# Side-chain choices in a nanobody against a multidrug transporter activation protein

The target is the multidrug transporter activation protein from Solibacillus, or possibly one domain of it.

Target sequence: MYSIGEFSKKTGITIRTLRYYGEKGLLKPARISEGGQRYYNDANIITVQKIVTFKYLDYSLEEIKELLKKDDSLLQSLEHQKLQLLKKKKQLEQMLATIDTAIHIHQGNIAVDSTTLLLVIHSLLTEDAQKDYLRQYISEPLIERIYNFLDINFIEINRRYIESLHEIKQAYQAPPEDTMLKELIERLFSIIPQELTKSIAQEFEKHATVDFDNWLFAIPLTSEEENWLLEQAARLNILEEVIT

Starting nanobody, numbered sequentially along the chain: EVQLVESGGGLVQPGGSLRLSCAASGRTSDIGFMAWFRQAPGQEREFVAGIRSKGDLPLYADSVRGRFTNSRDNSKNTLYLQMNSLRAEDTAVYYCAASDSDSLLALLIFIKLLYWGQGTLVTVSS

Structure prediction before any mutation:
């Protein structure tokens, strides 16, 4: 039998956390004295070892509670959890590559706007929600084509996006001549192949309205910068499409 | 589908005025951006003026700023272009264009100007 203090030292779990596990029904003390003191046994050590392992595997406390009750469902749960962990690994690798890109640009004496960097990372975190949103408007095969293109070309696309937004923000402050400005704007819009954007537009045309979700698809421009960019794109005939 | 019908074109003397209208019909409830373009013979089509349903800032090409005024009646889905101090170089076919969205991302990447009218001719001549 261990007191809560002895058990905390033995397991490396804080007293606060042990009380919390008790409150949530994950870890029941072996005995509670008349004074309300909690005591733990060797079976409680095994339970904590399981809890620590499940938390390391990124299970929620609710999931852990169910797994502790139903030992026979573990293998089915592990297959699902492996897919979730692989997804998280991919997101972490993309976040690191995004950070490396920003560091490299900064070392090349180009300032990286912090809002742009954070919105690129936010976009990686919201990828599933983006796909769910797009399912309202476009087919699953087209969604897969878009995101496969983004995954395969991730480093180049992020570099071009960050650099292009930096150049656009500088052009807002000090506009270059029209030929240069047109090239800058067209470079931003060509990051995604025109055949993909045409396919997306064709499927969006089937819908009476398209509400673009600013939370999922934010552009790191102020309202003034957005209005200016739209004016220049219209003036330079970049918005024009031959449709009749 | 959205259909755009321009009207108000015609023959006018230099220094004169015309008012163009662009009436939208069909699925008009969510038209977000409307614009005027013009094309003179042998020239590329060029932007003249535009307006967003959400944006308060009308857009003008430099060549028409101060002479042309655009406005929009969202209740009628009608775009107007008041053209004052007309010059010979304003002679062109004027086209109305519209998009379902005034989101910058949608306009620039996914949903470009999707609907075009047939055009109305403006001739500025002595």
């Amino acid at each position: 039998m261990y007191s809560i203090g002895e058990f905390s030292k033995k397991t490396g779990i804080t007293i606060r956390t042990l009380r919390y596990y008790g409150e949530k029904g994950l870890l029941k003390p072996a005995r509670i004295s008349e004074g309300g003191q909690r005591y733990y046994n060797d079976a409680n050590i095994i339970t904590v070892q399981k809890i620590v392992t499940f938390k390391y595997l990124d299970y929620s406390l609710e999931e852990i509670k169910e797994l502790l009750k139903k030992d026979d469902s573990l293998l089915q749960s592990l297959e699902h959890q492996k897919l979730q962990l692989l997804k998280k690994k991919k997101q972490l690798e993309q976040m690191l590559a995004t950070i490396d890109t920003a560091i490299h640009i900064h070392q090349g004496n180009i300032a990286v706007d912090s809002t742009t960097l954070l919105l690129v990372i936010h976009s990686l975190l919201t990828e599933d929600a983006q796909k769910d949103y797009l399912r309202q408007y476009i087919s699953e095969p087209l969604i897969e084509r878009i995101y496969n293109f983004l995954d395969i070309n991730f480093i180049e696309i992020n570099r071009r996006y960050i650099e292009s937004l930096h150049e656009i923000k500088q052009a807002y402050q000090a506009p270059p001549e029209d030929t240069m400005l047109k090239e800058l704007i067209e470079r931003l819009f060509s990051i995604i192949p025109q055949e993909l954007t045409k396919s997306i537009a064709q499927e969006f045309e089937k819908h009476a309205t398209v509400d673009f979700d600013n939370w999922l698809f934010a552009i790191p421009l102020t309202s003034e910068e957005e209005n200016w960019l739209l004016e220049q794109a219209a003036r330079l005939n970049i918005l024009e499409e031959v449709i009749t | 589908e959205v259909q755009l019908v321009e009207s108000g074109g015609g023959l006018v003397q230099p220094g004169g005025s015309l008012r163009l209208s662009c009436a939208a019909s069909g699925r008009t409830s969510d038209i977000g951006f409307m614009a005027w373009f013009r094309q003179a013979p042998g020239q590329e089509r060029e932007f003249v003026a535009g307006i967003r349903s959400k944006g308060d800032l009308p857009l003008y090409a430099d060549s028409v700023r101060g002479r042309f005024t655009n406005s929009r009646d969202n209740s009628k889905n009608t775009l107007y272009l008041q053209m004052n101090s007309l010059r010979a170089e304003d002679t062109a076919v004027y086209y109305c264009a519209a998009s379902d969205s005034d989101s910058l991302l949608a306009l620039l990447i996914f949903i470009k100007l999707l609907y075009w009218g047939q055009g109305t001719l403006v001739t500025v001549s002595s």

All structures and effects here are computed predictions for the interface, not measurements.

## L113V and L114A

Problem: The starting nanobody, our reference, has no reliable modelled pose, so its contacts are unknown. What happens when its CDR3 residues Leu113 and Leu114 both shrink?

Solution: The mutant ranks worse. Its pose is also uncertain, and the two substitutions cannot be judged separately.

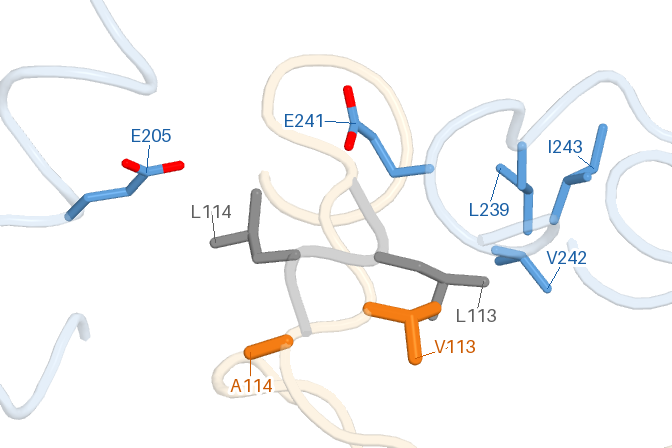
L113V and L114A near target Glu205, Leu239 and Glu241, with old side chains gray, new ones orange and target residues blue. These views use one predicted model apiece and draw its polar contacts as dashes; the description keeps to bonds found in a majority of the models.

## I109Y

Problem: Ile109 in CDR3 has no known partner. How does an aromatic tyrosine compare?

Solution: The substitution is predicted to be tolerated, with no real gain. The pose stays unresolved, and isoleucine is kept.

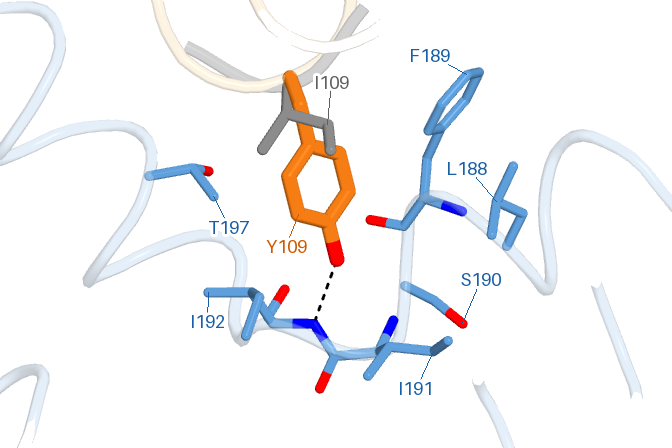
I109Y with target Phe189, Ile192 and Thr197.

## L105S and L107I

Problem: Neither CDR3 leucine can yet be placed on the target. What if Leu105 becomes a small, polar serine and Leu107 its isomer, isoleucine?

Solution: The ranking hardly moves, and no dependable pose emerges. Both leucines stay.

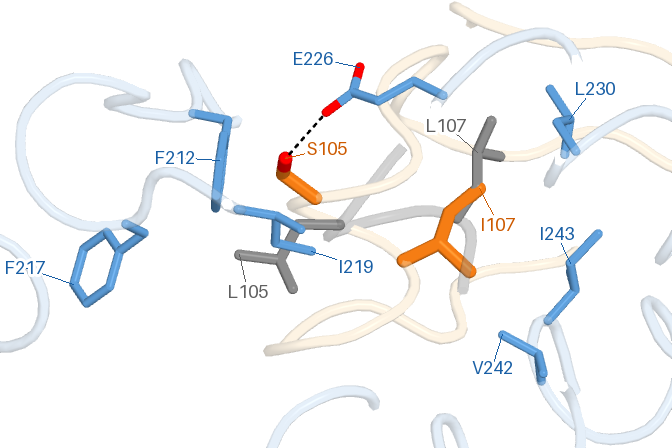
L105S and L107I with target Phe212, Ile219 and Leu230.

## I109M

Problem: What does a flexible, unbranched methionine do in place of Ile109, whose contacts are still unknown?

Solution: This mutant ranks about level with the reference and is not adopted. Met109 does pack against target Phe189 and Ile192. Together with the tyrosine result, this suggests that the position accepts several large, mostly nonpolar shapes.

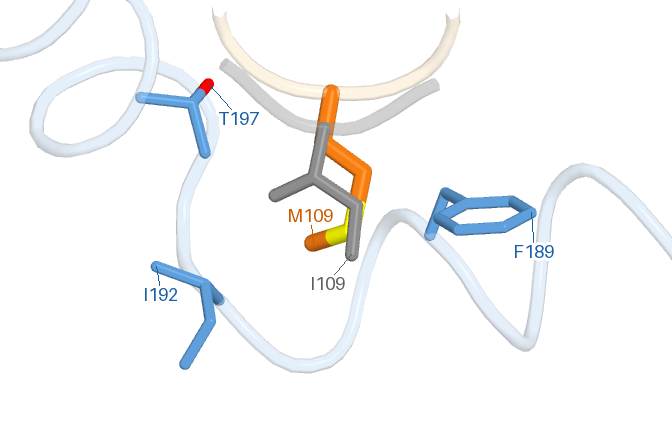
I109M with target Phe189, Ile192 and Thr197.

## A106L

Problem: Ala106 is a small CDR3 residue with no established contacts. How does the bulkier leucine fare?

Solution: Weaker binding is predicted. Crowding is one possibility, but the pose is too uncertain to show it.

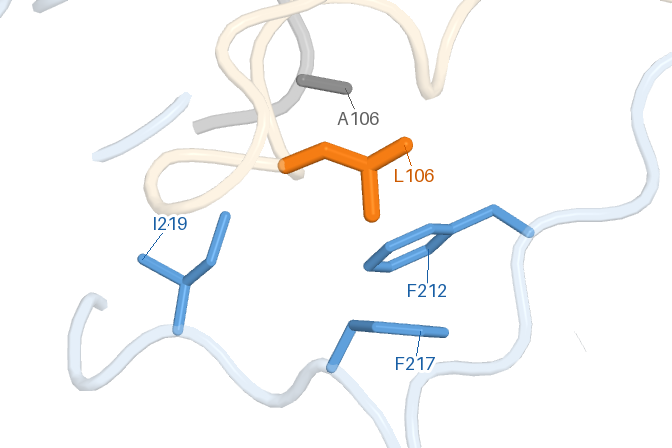
A106L with target Phe212, Phe217 and Ile219, the old binder overlaid on the new pose.

## F33L

Problem: Phe33 in CDR1 has no assigned partner either. What follows from trading its ring for leucine?

Solution: The substitution is predicted to be damaging. The ring's larger, flatter surface may matter, though there are no trustworthy contacts to confirm that.

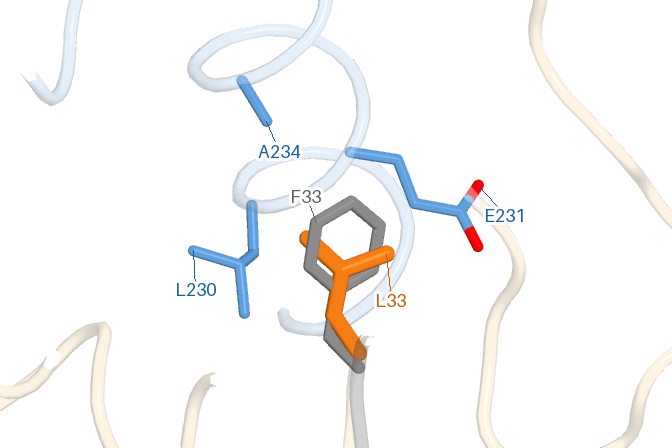
F33L with target Leu230, Glu231 and Ala234, the old binder overlaid on the new pose.

## L108V

Problem: The surroundings of CDR3 Leu108 are undetermined. Does shortening it to valine matter?

Solution: Very little: valine is predicted to be tolerated, still without a clear pose. The reference keeps leucine.

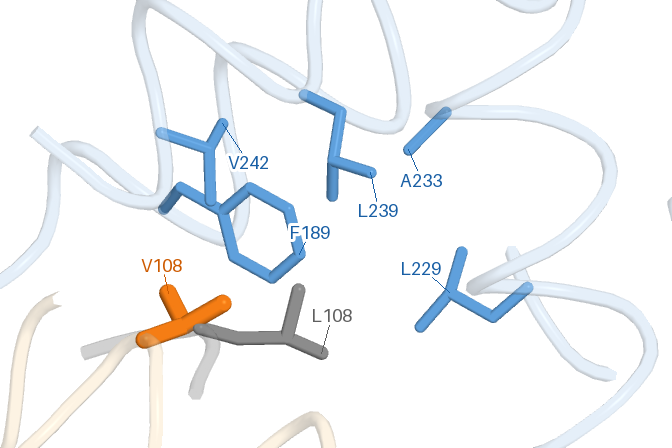
L108V with target Phe189, Leu229 and Leu239.

## L107S

Problem: With its contacts still undefined, how does CDR3 position 107 respond to serine?

Solution: The mutant is predicted to bind more weakly, and its placement remains unclear. Isoleucine was tolerated here alongside L105S, so the position may need nonpolar bulk.

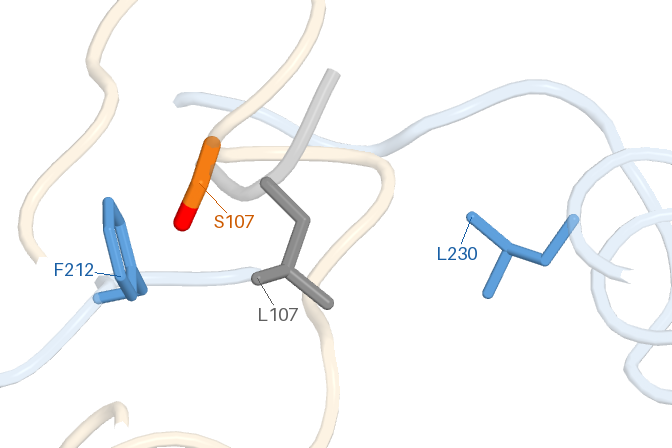
L107S with target Phe212 and Leu230.

## L105R

Problem: Leu105 still lacks an identified partner. What does a long, positively charged arginine do at this CDR3 site?

Solution: It ranks worse than leucine. The model offers no reliable contacts to explain why.

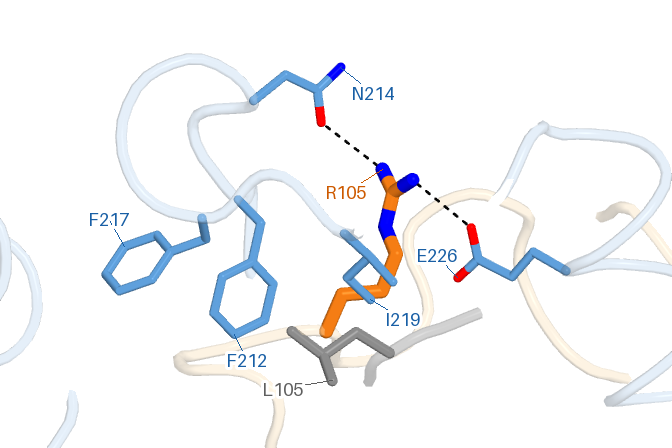
L105R with target Phe212, Ile219 and Glu226.

## R27G and L104W

Problem: Arg27 in CDR1 and Leu104 in CDR3 are both unplaced. What if the first becomes glycine and the second tryptophan?

Solution: Together they are predicted to be damaging. The pose is unsettled, and either substitution could be responsible.

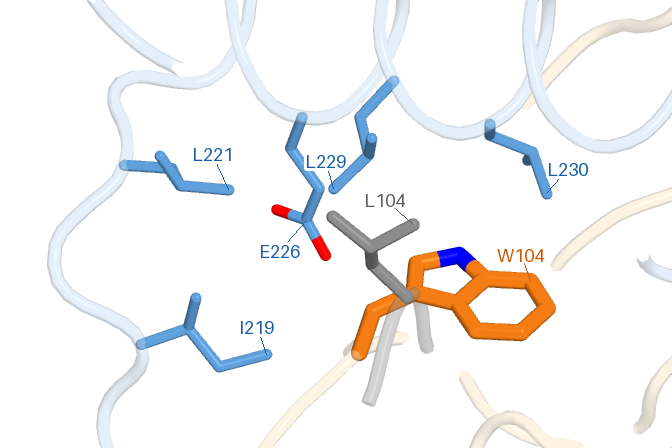
L104W with target Ile219, Glu226 and Leu230.

## L105K

Problem: Lysine carries arginine's charge on a slimmer side chain. How does it compare with the unplaced Leu105?

Solution: It also ranks worse, without a credible pose. Since serine was tolerated here alongside L107I, positive charge seems a likelier cause than simply losing leucine.

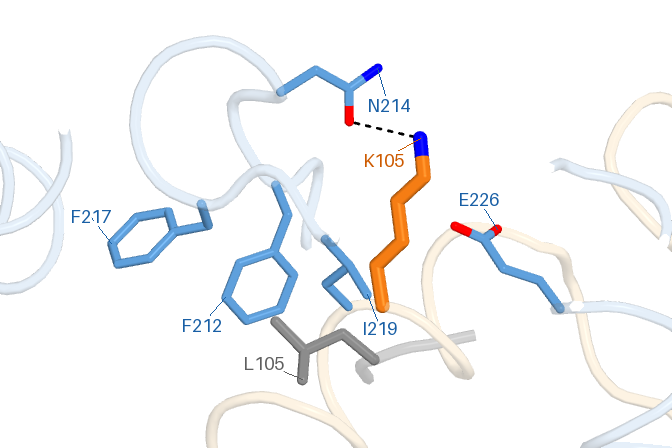
L105K with target Phe212, Ile219 and Glu226.

## L104Y and K112R

Problem: No contacts are established for Leu104 or Lys112 in CDR3. What comes of pairing tyrosine at 104 with arginine at 112?

Solution: The pair is predicted to weaken binding, and the pose remains doubtful. Both mutants with a ring at 104 rank worse, hinting at limited room, but each carries a second substitution.

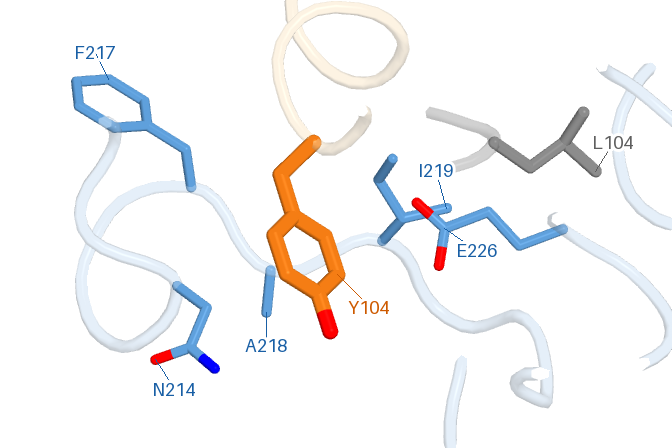
L104Y with target Phe217, Ile219 and Glu226, the old binder overlaid on the new pose.

## R27T

Problem: What Arg27 touches is unknown. What happens when this CDR1 residue alone becomes threonine?

Solution: The predicted effect is about neutral, and arginine stays. Thr27 makes no persistent contact with the target, suggesting that this side chain matters little so far.

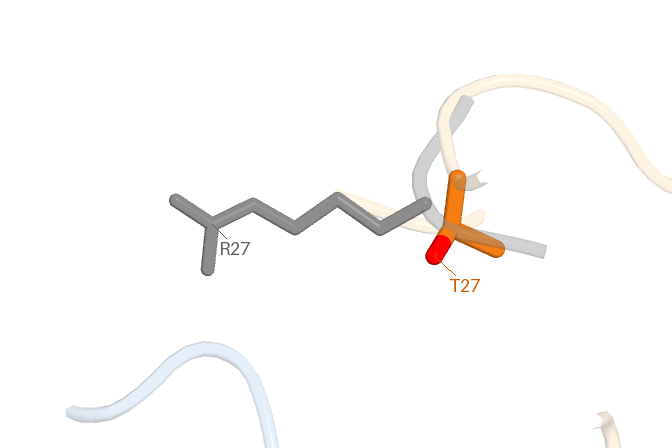
R27T with the old binder overlaid on the new pose and no target residue close enough to draw.

## D100N

Problem: Asp100 in CDR3 has no dependable contacts. What does asparagine, similar in shape but uncharged, do here?

Solution: The substitution is predicted to be advantageous, and this mutant becomes the reference. Asn100 lightly brushes the target loop at His207, Ala208, Thr209 and Val210. A neutral amide probably sits there more easily than a carboxylate, which is costly to pull from water and cannot donate hydrogen bonds to backbone carbonyls.

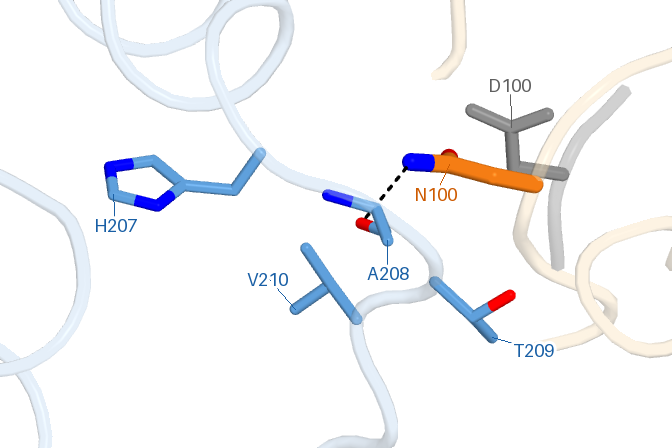
D100N with target His207, Ala208, Thr209 and Val210.

## L59R

Problem: In the new reference, CDR2 Leu59 rests against target Leu230 and Glu231. What does arginine do beside this mix of nonpolar and acidic surface?

Solution: The mutant ranks worse, so leucine stays. Arg59 forms a salt bridge with Glu231 and packs against it, Asn227 and Trp228, but no longer against Leu230. The pose shifts, and a backbone hydrogen bond between binder Asp30 and target Thr209 disappears. The new charge pair apparently does not repay those losses.

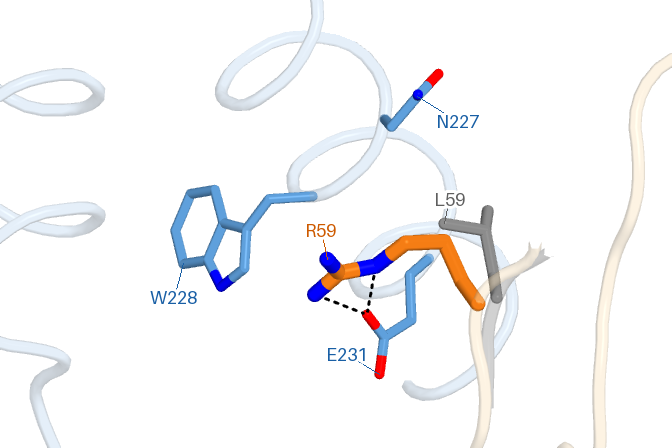
L59R with target Asn227, Trp228 and Glu231, the old binder overlaid on the new pose.

## D56G

Problem: Asp56 in CDR2 makes no lasting contact with the target. Does replacing it with glycine matter?

Solution: The mutant is predicted to bind far more tightly and becomes the reference, retaining D100N. Gly56 itself only grazes target Asn227, while binder Leu57 loses its packing on that residue.

The gains lie elsewhere. Binder Arg52 now packs against target Leu230, framework Tyr60 makes a backbone hydrogen bond with target Glu231, and Asn100 hydrogen-bonds to the backbone of target His207. Glycine may let CDR2 settle into a better shape, and removing a negative charge may ease its approach to a helix bearing Glu226 and Glu231.

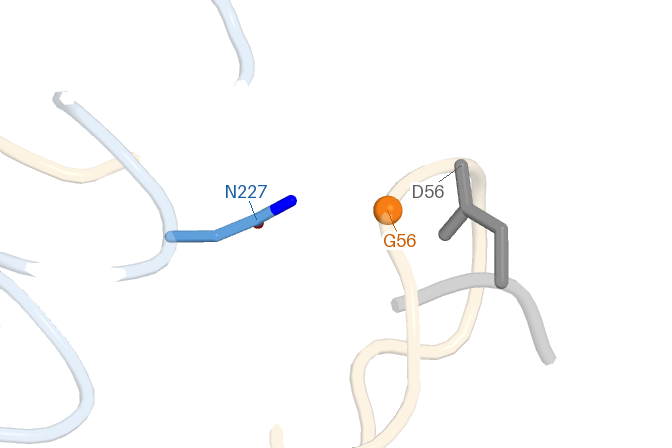
D56G with target Asn227, the old binder overlaid on the new pose.

## S103N and L105Y

Problem: In CDR3, Ser103 now touches target Phe212, and Leu105 packs against Phe212 and Ile219. How do asparagine at 103 and tyrosine at 105 compare?

Solution: The pair ranks better and is carried forward. Asn103 still touches Phe212. Tyr105 gives up Phe212, keeps Ile219, and both packs against and hydrogen-bonds to target Tyr161. Elsewhere, binder Arg45 loses its salt bridge with target Glu240.

Tyrosine plausibly suits this site by offering an uncharged ring with a polar tip, although neither substitution is tested alone.

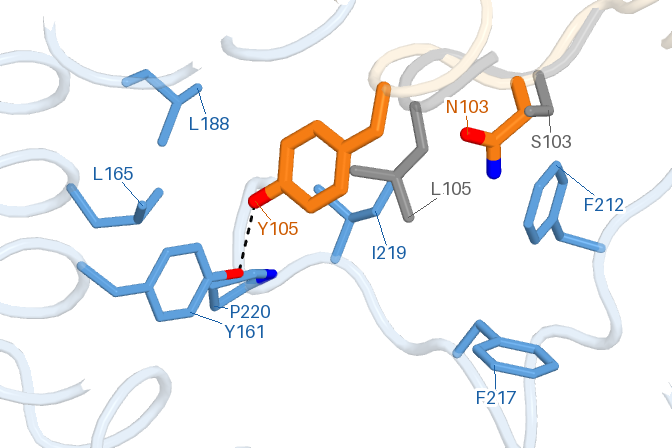
L105Y and S103N with target Tyr161, Phe212 and Ile219.

## The resulting design

The best design combines D56G, D100N, S103N and L105Y. It ranks far better than the start and has a confidently predicted interface.

Final sequence: EVQLVESGGGLVQPGGSLRLSCAASGRTSDIGFMAWFRQAPGQEREFVAGIRSKGGLPLYADSVRGRFTNSRDNSKNTLYLQMNSLRAEDTAVYYCAASNSDNLYALLIFIKLLYWGQGTLVTVSS

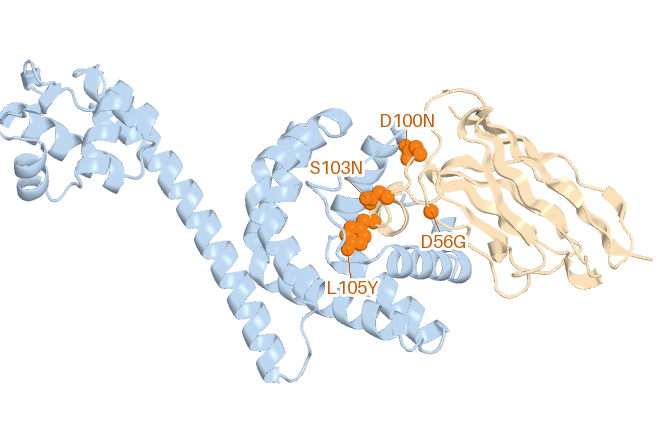
The final complex, with the target pale blue, the binder pale orange and side chains that differ from the start as orange spheres.

## What this target wants from a binder

The predictions favor a largely hydrophobic CDR3. Binder Leu104, Leu107 and Leu108 cover target Ile219, Leu229 and Leu230, while Ile109, Phe110 and Ile111 cover Phe189, Thr197, Ile200 and Phe204. Ala106 meets target Phe212, and Leu113 meets Leu239. Outside CDR3, Phe33 and Leu59 add packing on target Leu230. Positions 108 and 109 appear to allow some variation in shape.

Neutral polar groups are favored where hydrogen bonds are available: Asn100 and Ser101 against the target backbone at Phe204, His207 and Val210, and Tyr105 against target Tyr161. Binder Arg52, Lys54, Arg65 and Lys112 pair with target Glu226, Asp211, Glu231 and Glu241, respectively. Glycine at 56 gives the largest predicted gain while hardly touching the target.

The predictions disfavor aspartate at 56 and 100, arginine at 59, positive charge at 105, and leucine at 33 or 106. Serine at 107 also ranks worse, as do shrinking 113 and 114 together and, less conclusively, rings at 104. Apart from those at 56 and 59, these warnings rest on comparisons with an uncertain pose, so their structural explanations remain tentative.